The starting design was a nanobody set against a DUF4440 domain-containing protein from Streptomyces. Its CDR loops lay across a mainly helical surface, with additional contacts near the target's N-terminus. All structures and binding outcomes described here came from computer prediction, not measurement.

Target sequence: MTHSPTLPPAATPGEAPTVELAEAAWLEAMTAGPDPMRPLLHPECVVVHSPVGRIDGVDAFLEHTARMGRITEIEAFDVTVQRFDGVAIVSCLQEMHIVYIPDATPFVVQAAVTRVWVPDGDGWLLAHMQLARRQPPG

Starting nanobody: QVQLVESGGGLVQPGGSLRLSCVASGFTGPPLSTNWFRQAPGKEREFVAGVLYVVDYTYYADSVKGRFTVSRDDAKNTVYLQMNSLKPEDTGVYYCKRKQLLVKEPLWGQGTQVTVSS

Backbone model:
């Protein structure tokens, strides 16, 4: 421990040791930009972009996110975690505040979201994500 | 009482170096992230660099990659920003922002001035 300038890492640096920690790290990484998302993404991760049915791999997803806008705030709620042998499926409602490029126009995107996490070493990586737009009650 | 305090700013010539400190106190529970932002006069606050604790990952705005380094000393509850090869466009007030795991609201420090001028 004394020969590292940081907290002792999980068994493999860049891995989140539980799905709950992976989820927290993911939501924070989304507001920090594309670089911190990368260590959470499985190399074969597939992202189905909302609102259109675009299907992106890791590099396309990160590049598109960097060009489209900046997420300034994100909240996940009504979270359900299902665990099946070797897979964790997270379902949640999500509120995402975005400032779009080039106009800097603020929007709030309401979504129902599925994230599929798979184990990798002693941690978890995001293998699939899909968003569906929703209209909140009220 | 939770506090987040930046220090280490100052006046430096182009090409010089500074190390900023962000000291956290009074927080309970584990941290999620610490991020550095800066604000130049008349501009919006912009992201500079940060660390995501859970995955021990540091990340940087393109404008500072290769020149700035984030590190942490968890025994002192401190995050550092080492700024090398400073340019006039790095001038501004530098703020740290900290989020705790499972706590919605972040905390901001008061800022430390960095001035790069010949």
């Amino acid at each position: 421990m004394t020969h590292s300038p940081t907290l002792p890492p999980a068994a493999t640096p860049g891995e989140a040791p539980t799905v709950e920690l992976a989820e927290a790290a993911w939501l924070e990484a989304m507001t920090a930009g594309p670089d911190p998302m990368r260590p959470l993404l499985h190399p074969e991760c597939v992202v189905v972009h909302s609102p259109v049915g675009r299907i992106d791999g890791v590099d396309a997803f990160l590049e598109h996110t960097a060009r489209m806008g900046r997420i300034t705030e994100i909240e996940a709620f009504d979270v359900t975690v299902q665990r099946f042998d070797g897979v964790a499926i997270v379902s949640c409602l999500q509120e995402m505040h975005i400032v779009y490029i080039p106009d800097a126009t603020p929007f709030v995107v309401q979504a129902a979201v599925t994230r599929v996490w798979v184990p990798d070493g002693d941690g978890w990586l995001l293998a699939h994500m899909q968003l569906a737009r929703r209209q909140p009650p009220g | 009482q939770v506090q987040l305090v930046e220090s280490g700013g100052g006046l430096v010539q182009p090409g010089g170096s500074l190390r900023l400190s962000c000291v956290a106190s009074g927080f309970t529970g584990p941290p999620l992230s610490t991020n550095w932002f800066r604000q130049a006069p008349g501009k919006e606050r912009e992201f500079v660099a940060g660390v995501l604790y859970v995955v021990d990952y540091t990340y940087y705005a393109d404008s500072v990659k290769g020149r700035f380094t984030v590190s942490r000393d968890d025994a002192k509850n401190t995050v550092y920003l080492q700024m090398n090869s400073l340019k006039p466009e790095d001038t501004g007030v530098y703020y740290c922002k900290r989020k705790q795991l499972l706590v919605k609201e972040p905390l901001w420090g008061q800022g430390t001035q960095v001035t790069v001028s010949s």

Residues are numbered sequentially along each chain, not by an antibody scheme. The target's E28 received hydrogen bonds from binder S33 and N35 and formed a salt bridge with binder K99. Binder L32, L52, V54 and L101 covered the neighbouring nonpolar stretch of target L21, A24 and A25. Binder Y57 and Y59 lay over target A32, D35, P36 and P39, while binder V55 met target G14 to A16. Each trial mutated the incumbent, the best design up to that point, and was compared with it.

Trial 1, Y57A/Y59H in CDR2, was predicted to weaken binding greatly. Binder Y57 had rested on target D35, P36 and P39 and hydrogen-bonded to the D35 backbone, while Y59 had covered target A32 and P36. The mutant had no reliable pose. Aromatic rings pack well against prolines, so losing ring surface probably hurt, though the two mutations could not be judged separately.

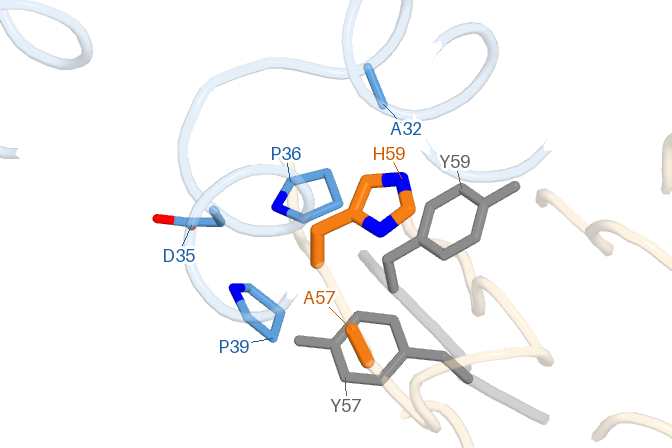
Y57A/Y59H beside target A32, D35, P36 and P39, with old side chains gray, new ones orange and target residues blue. The close-ups each come from a single predicted structure, whose polar contacts are dashed; some don't hold up in repeat predictions, and the text doesn't count them.

In trial 2, L102G in CDR3 outperformed the incumbent in silico and replaced it. Neither leucine nor glycine touched the target consistently, so contacts did not explain the gain. Glycine may have given the loop useful freedom.

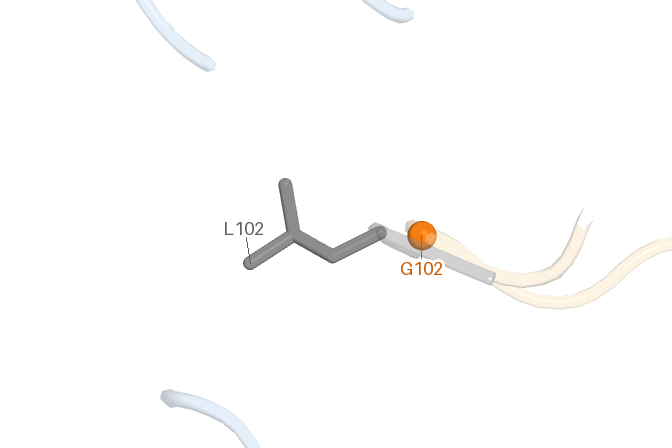
L102G, with no target residue near enough to be drawn.

Y57I, in trial 3, underperformed in silico. In the incumbent, the tyrosine lay against target D35, P36 and P39, but isoleucine reached only P39. The binder shifted, and its V55 traded target G14 and E15 for A25. A branched aliphatic side chain apparently could not span the patch as the ring had.

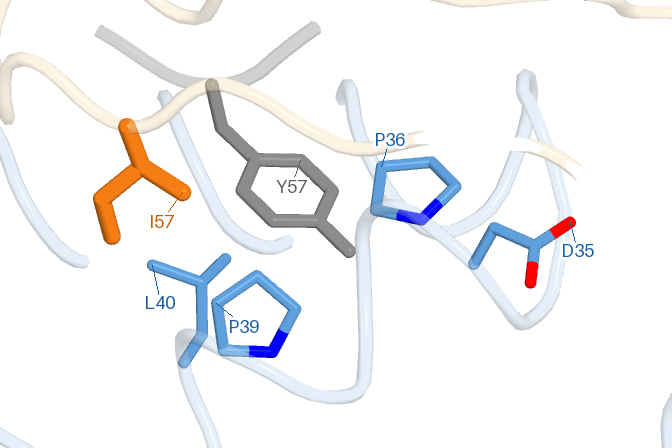
Y57I with target D35, P36, P39 and L40.

Trial 4 made P31E in CDR1, which left predicted binding about level and was not kept. The proline had only grazed target L7, and glutamate found no lasting partner. As the pose moved, binder L52 gained target L40 and V55 left G14 to A16, suggesting that those contacts could be exchanged at little cost.

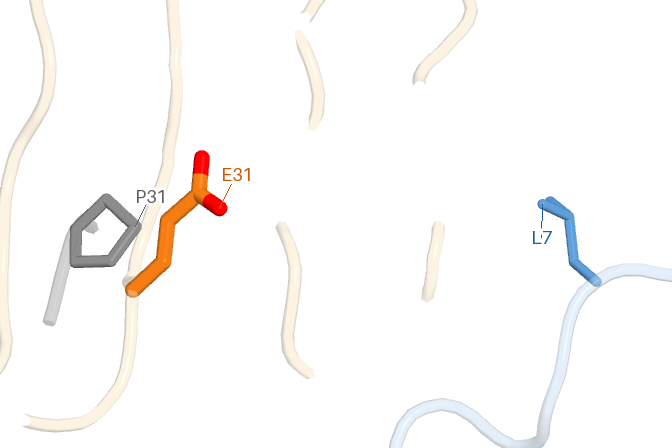
P31E near target L7.

With V54N in trial 5, binding was predicted to weaken. This CDR2 valine had touched target A16, L21 and A25, and asparagine kept only L21 and A25. The contact changes elsewhere matched those of trial 4, so the likelier cost was a polar amide pressed against nonpolar side chains.

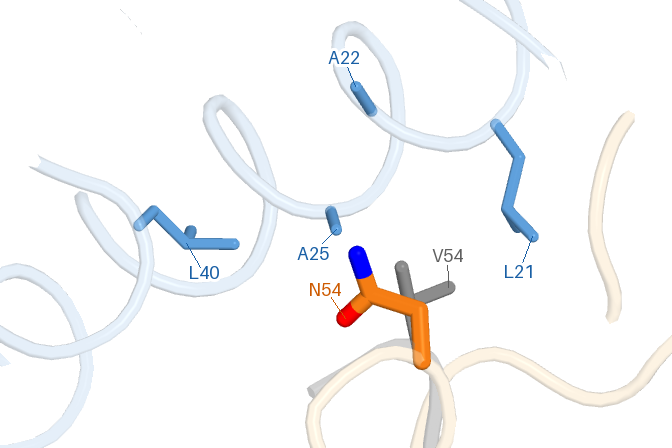
V54N with target L21, A22, A25 and L40, the old binder overlaid on the new pose.

Trial 6, L32S in CDR1, underperformed badly in silico. The leucine had sat against target A24 and E28, and with serine the complex could not be modelled with confidence. A small polar residue presumably left this part of the helix uncovered.

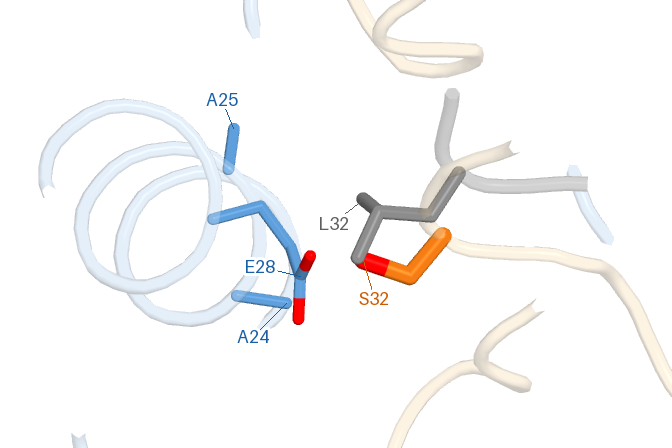
L32S facing target A24, A25 and E28.

In trial 7, Y57W was predicted to weaken binding sharply. Tryptophan kept target P36 and P39 but lost D35, and the binder moved, taking its V55 off target E15. Aromatic character alone was not enough, perhaps because the larger fused ring did not fit in the same orientation.

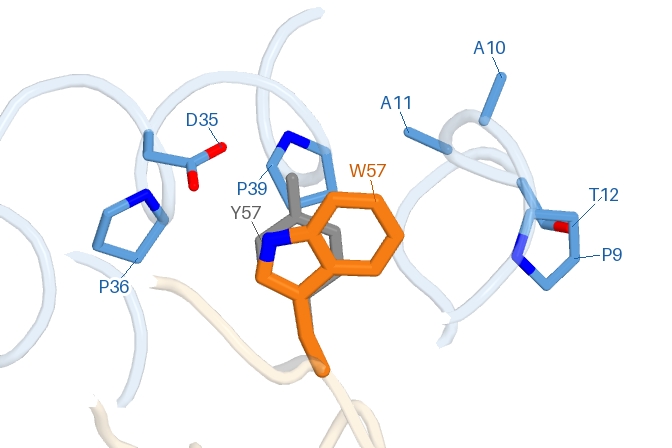
Y57W with target P9 to T12, D35, P36 and P39, the old binder overlaid on the new pose.

L32W, in trial 8, fell far below the incumbent in silico. The leucine's fit against target A24 and E28 gave way to no credible pose. Together with the serine result, this suggested a space that needed filling but had little room to spare.

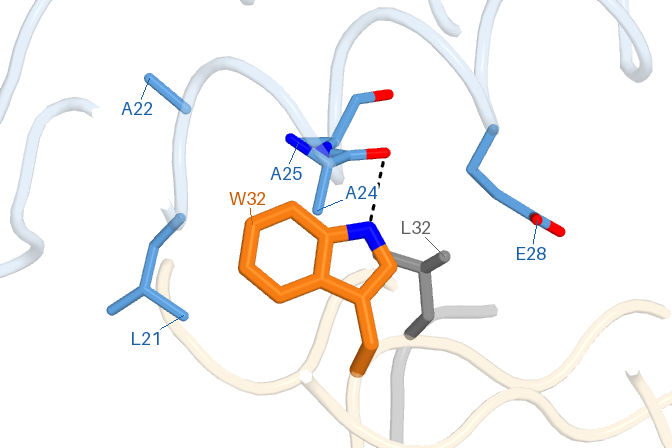
L32W with target L21, A22, A24, A25 and E28.

Trial 9 introduced L52F in CDR2, and predicted binding weakened severely. Leucine had nestled against target A25 and E28, whereas the phenylalanine variant could not be placed reliably. The rigid ring was probably too bulky so close to the helix.

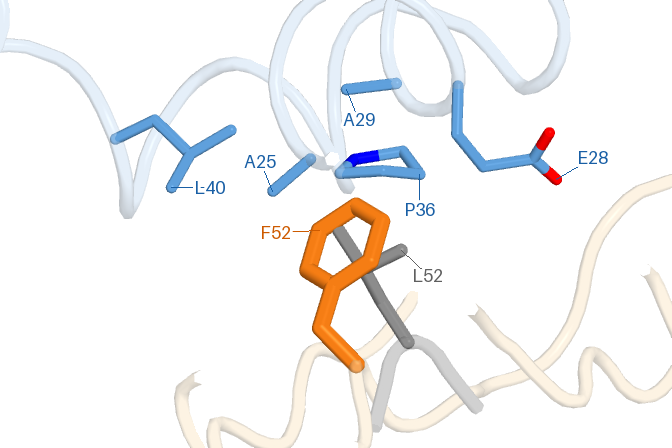
L52F with target A25, E28, A29, P36 and L40.

Y57N underperformed by a wide margin in silico in trial 10. The tyrosine had covered target D35, P36 and P39, and without it no dependable pose emerged. Asparagine can form hydrogen bonds but offers little nonpolar surface, which seemed to be what the prolines required.

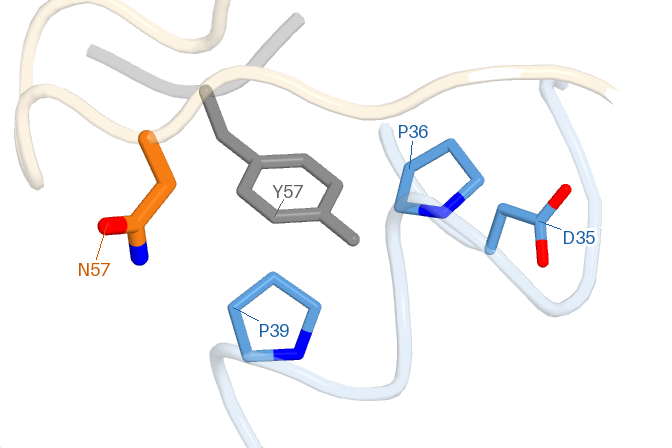
Y57N beside target D35, P36 and P39.

Trial 11 combined Y57H/Y59F and was predicted to weaken binding greatly. The two tyrosines had together covered target A32, D35, P36 and P39, and the mutant's placement was uncertain. The smaller, more polar histidine was a plausible cause given the other results at binder position 57, but Y59F was never tested alone.

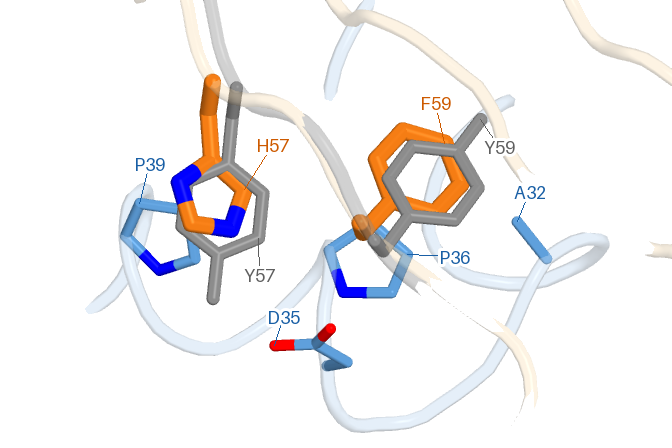
Y57H/Y59F with target A32, D35, P36 and P39.

In trial 12, P30I/Y57F was predicted to strengthen binding, and both mutations joined L102G in the incumbent. In CDR1, P30 had only brushed target P5 to L7, whereas isoleucine settled against target L21, which binder L101 stopped touching. F57 retained the tyrosine's contacts with target D35, P36 and P39, so the hydroxyl appeared dispensable. Either the new nonpolar contact or the less polar ring could have supplied the gain.

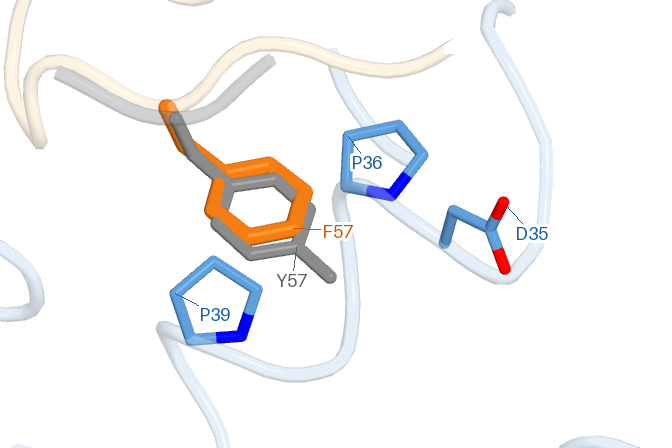
Y57F against target D35, P36 and P39.

Trial 13, V55Y in CDR2, underperformed heavily in silico. The valine had touched target G14 to A16 and P39, with a backbone-to-backbone hydrogen bond to G14. Tyrosine instead met target A25 and L40 and hydrogen-bonded to the backbone of target W124. The binder shifted, and its V54 lost target A16 and A25. The new contacts evidently did not repay the cost of accommodating a large ring.

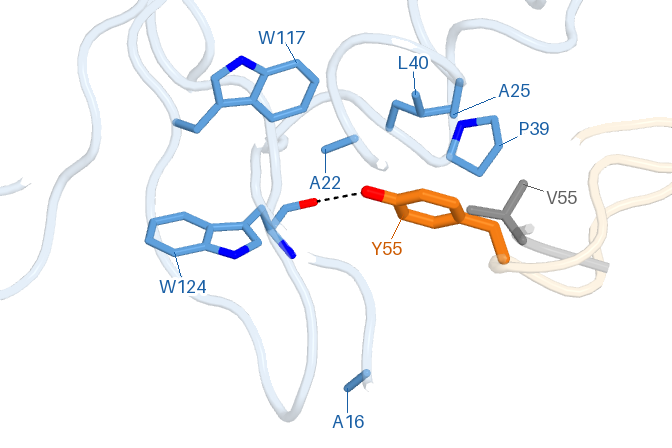
V55Y with target A16, A22, A25, P39, L40, W117 and W124.

L32I outperformed the incumbent in silico in trial 14 and was carried forward. Isoleucine touched target A24 and E28 just as leucine had, but the pose adjusted. Binder N35 regained its hydrogen bond to target E28, L52 reached target L40, and L101 returned to target L21. Meanwhile, binder V54 left target A16 and A25, and V55 lost its backbone bond to G14. A different shape at the same size may have seated the binder better on the helices.

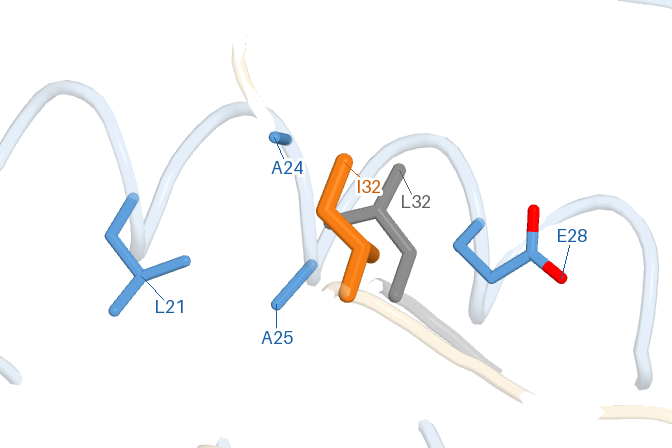
L32I with target L21, A24, A25 and E28.

In trial 15, S33Y in CDR1 was predicted to weaken binding substantially. Serine had hydrogen-bonded to target E28, whereas tyrosine merely leaned on it. In the shifted pose, binder I32 also lost E28 and the K99 salt bridge broke. The large ring seemed to have disrupted the whole arrangement around this glutamate.

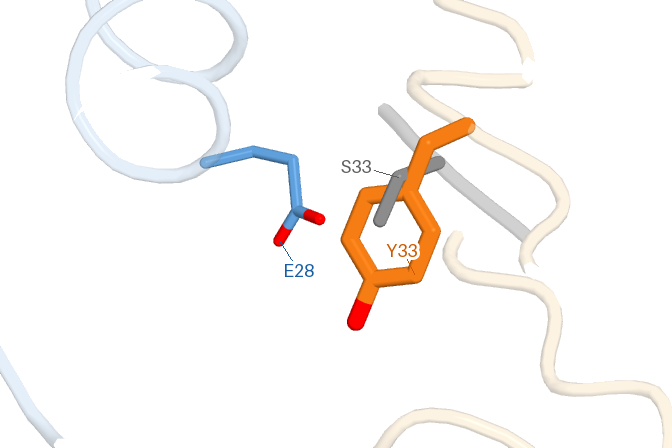
S33Y next to target E28.

Trial 16, L101F in CDR3, roughly matched the incumbent in silico and was not adopted. Leucine had touched only target L21, while phenylalanine also reached E20 and A24 as the pose moved. There appeared to be room for a ring here, but the wider contact brought no clear advantage.

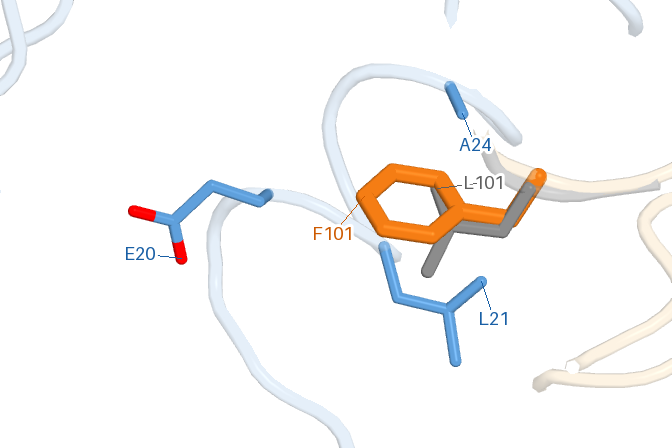
L101F with target E20, L21 and A24.

The best design overall came from trial 14 and carried P30I/L32I/Y57F/L102G. It far outperformed the starting design in silico, and its interface was predicted with confidence.

Final nanobody: QVQLVESGGGLVQPGGSLRLSCVASGFTGIPISTNWFRQAPGKEREFVAGVLYVVDFTYYADSVKGRFTVSRDDAKNTVYLQMNSLKPEDTGVYYCKRKQLGVKEPLWGQGTQVTVSS

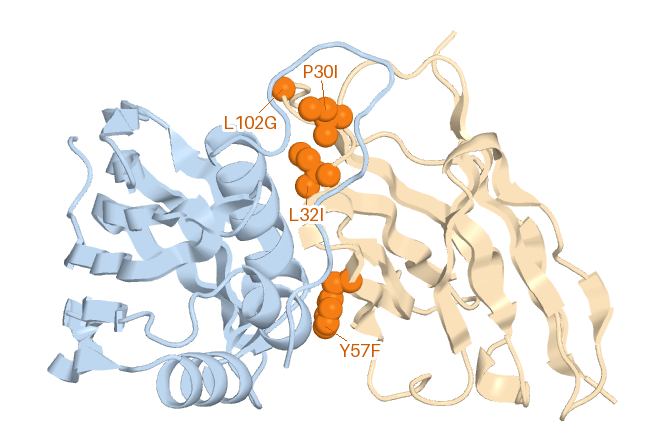
The final complex, with the target pale blue, the binder pale orange and side chains that differ from the start as orange spheres.

For this target, the predictions favored a compact set of polar partners for E28: binder S33 and N35 for hydrogen bonds and K99 for a salt bridge. Along target L21, A24 and A25, they favored medium-sized aliphatic side chains, namely binder I30, I32, L52, V54 and L101, with isoleucine ahead of leucine at position 32. Over target A32, D35, P36 and P39, they favored six-membered aromatic rings, with phenylalanine or tyrosine at binder position 57 and tyrosine retained at 59. Binder V55 on target P39 and a salt bridge from framework K65 to target D35 completed that side, and glycine was preferred at binder position 102 despite making no steady contact.

The predictions argued against large rings at binder positions 32, 33, 52 and 55, small polar residues at 32, 54 and 57, and isoleucine or tryptophan at 57. Positions 31 and 101 tolerated the changes tried. Overall, they favored side chains of the right size and shape over those that simply reached more of the target.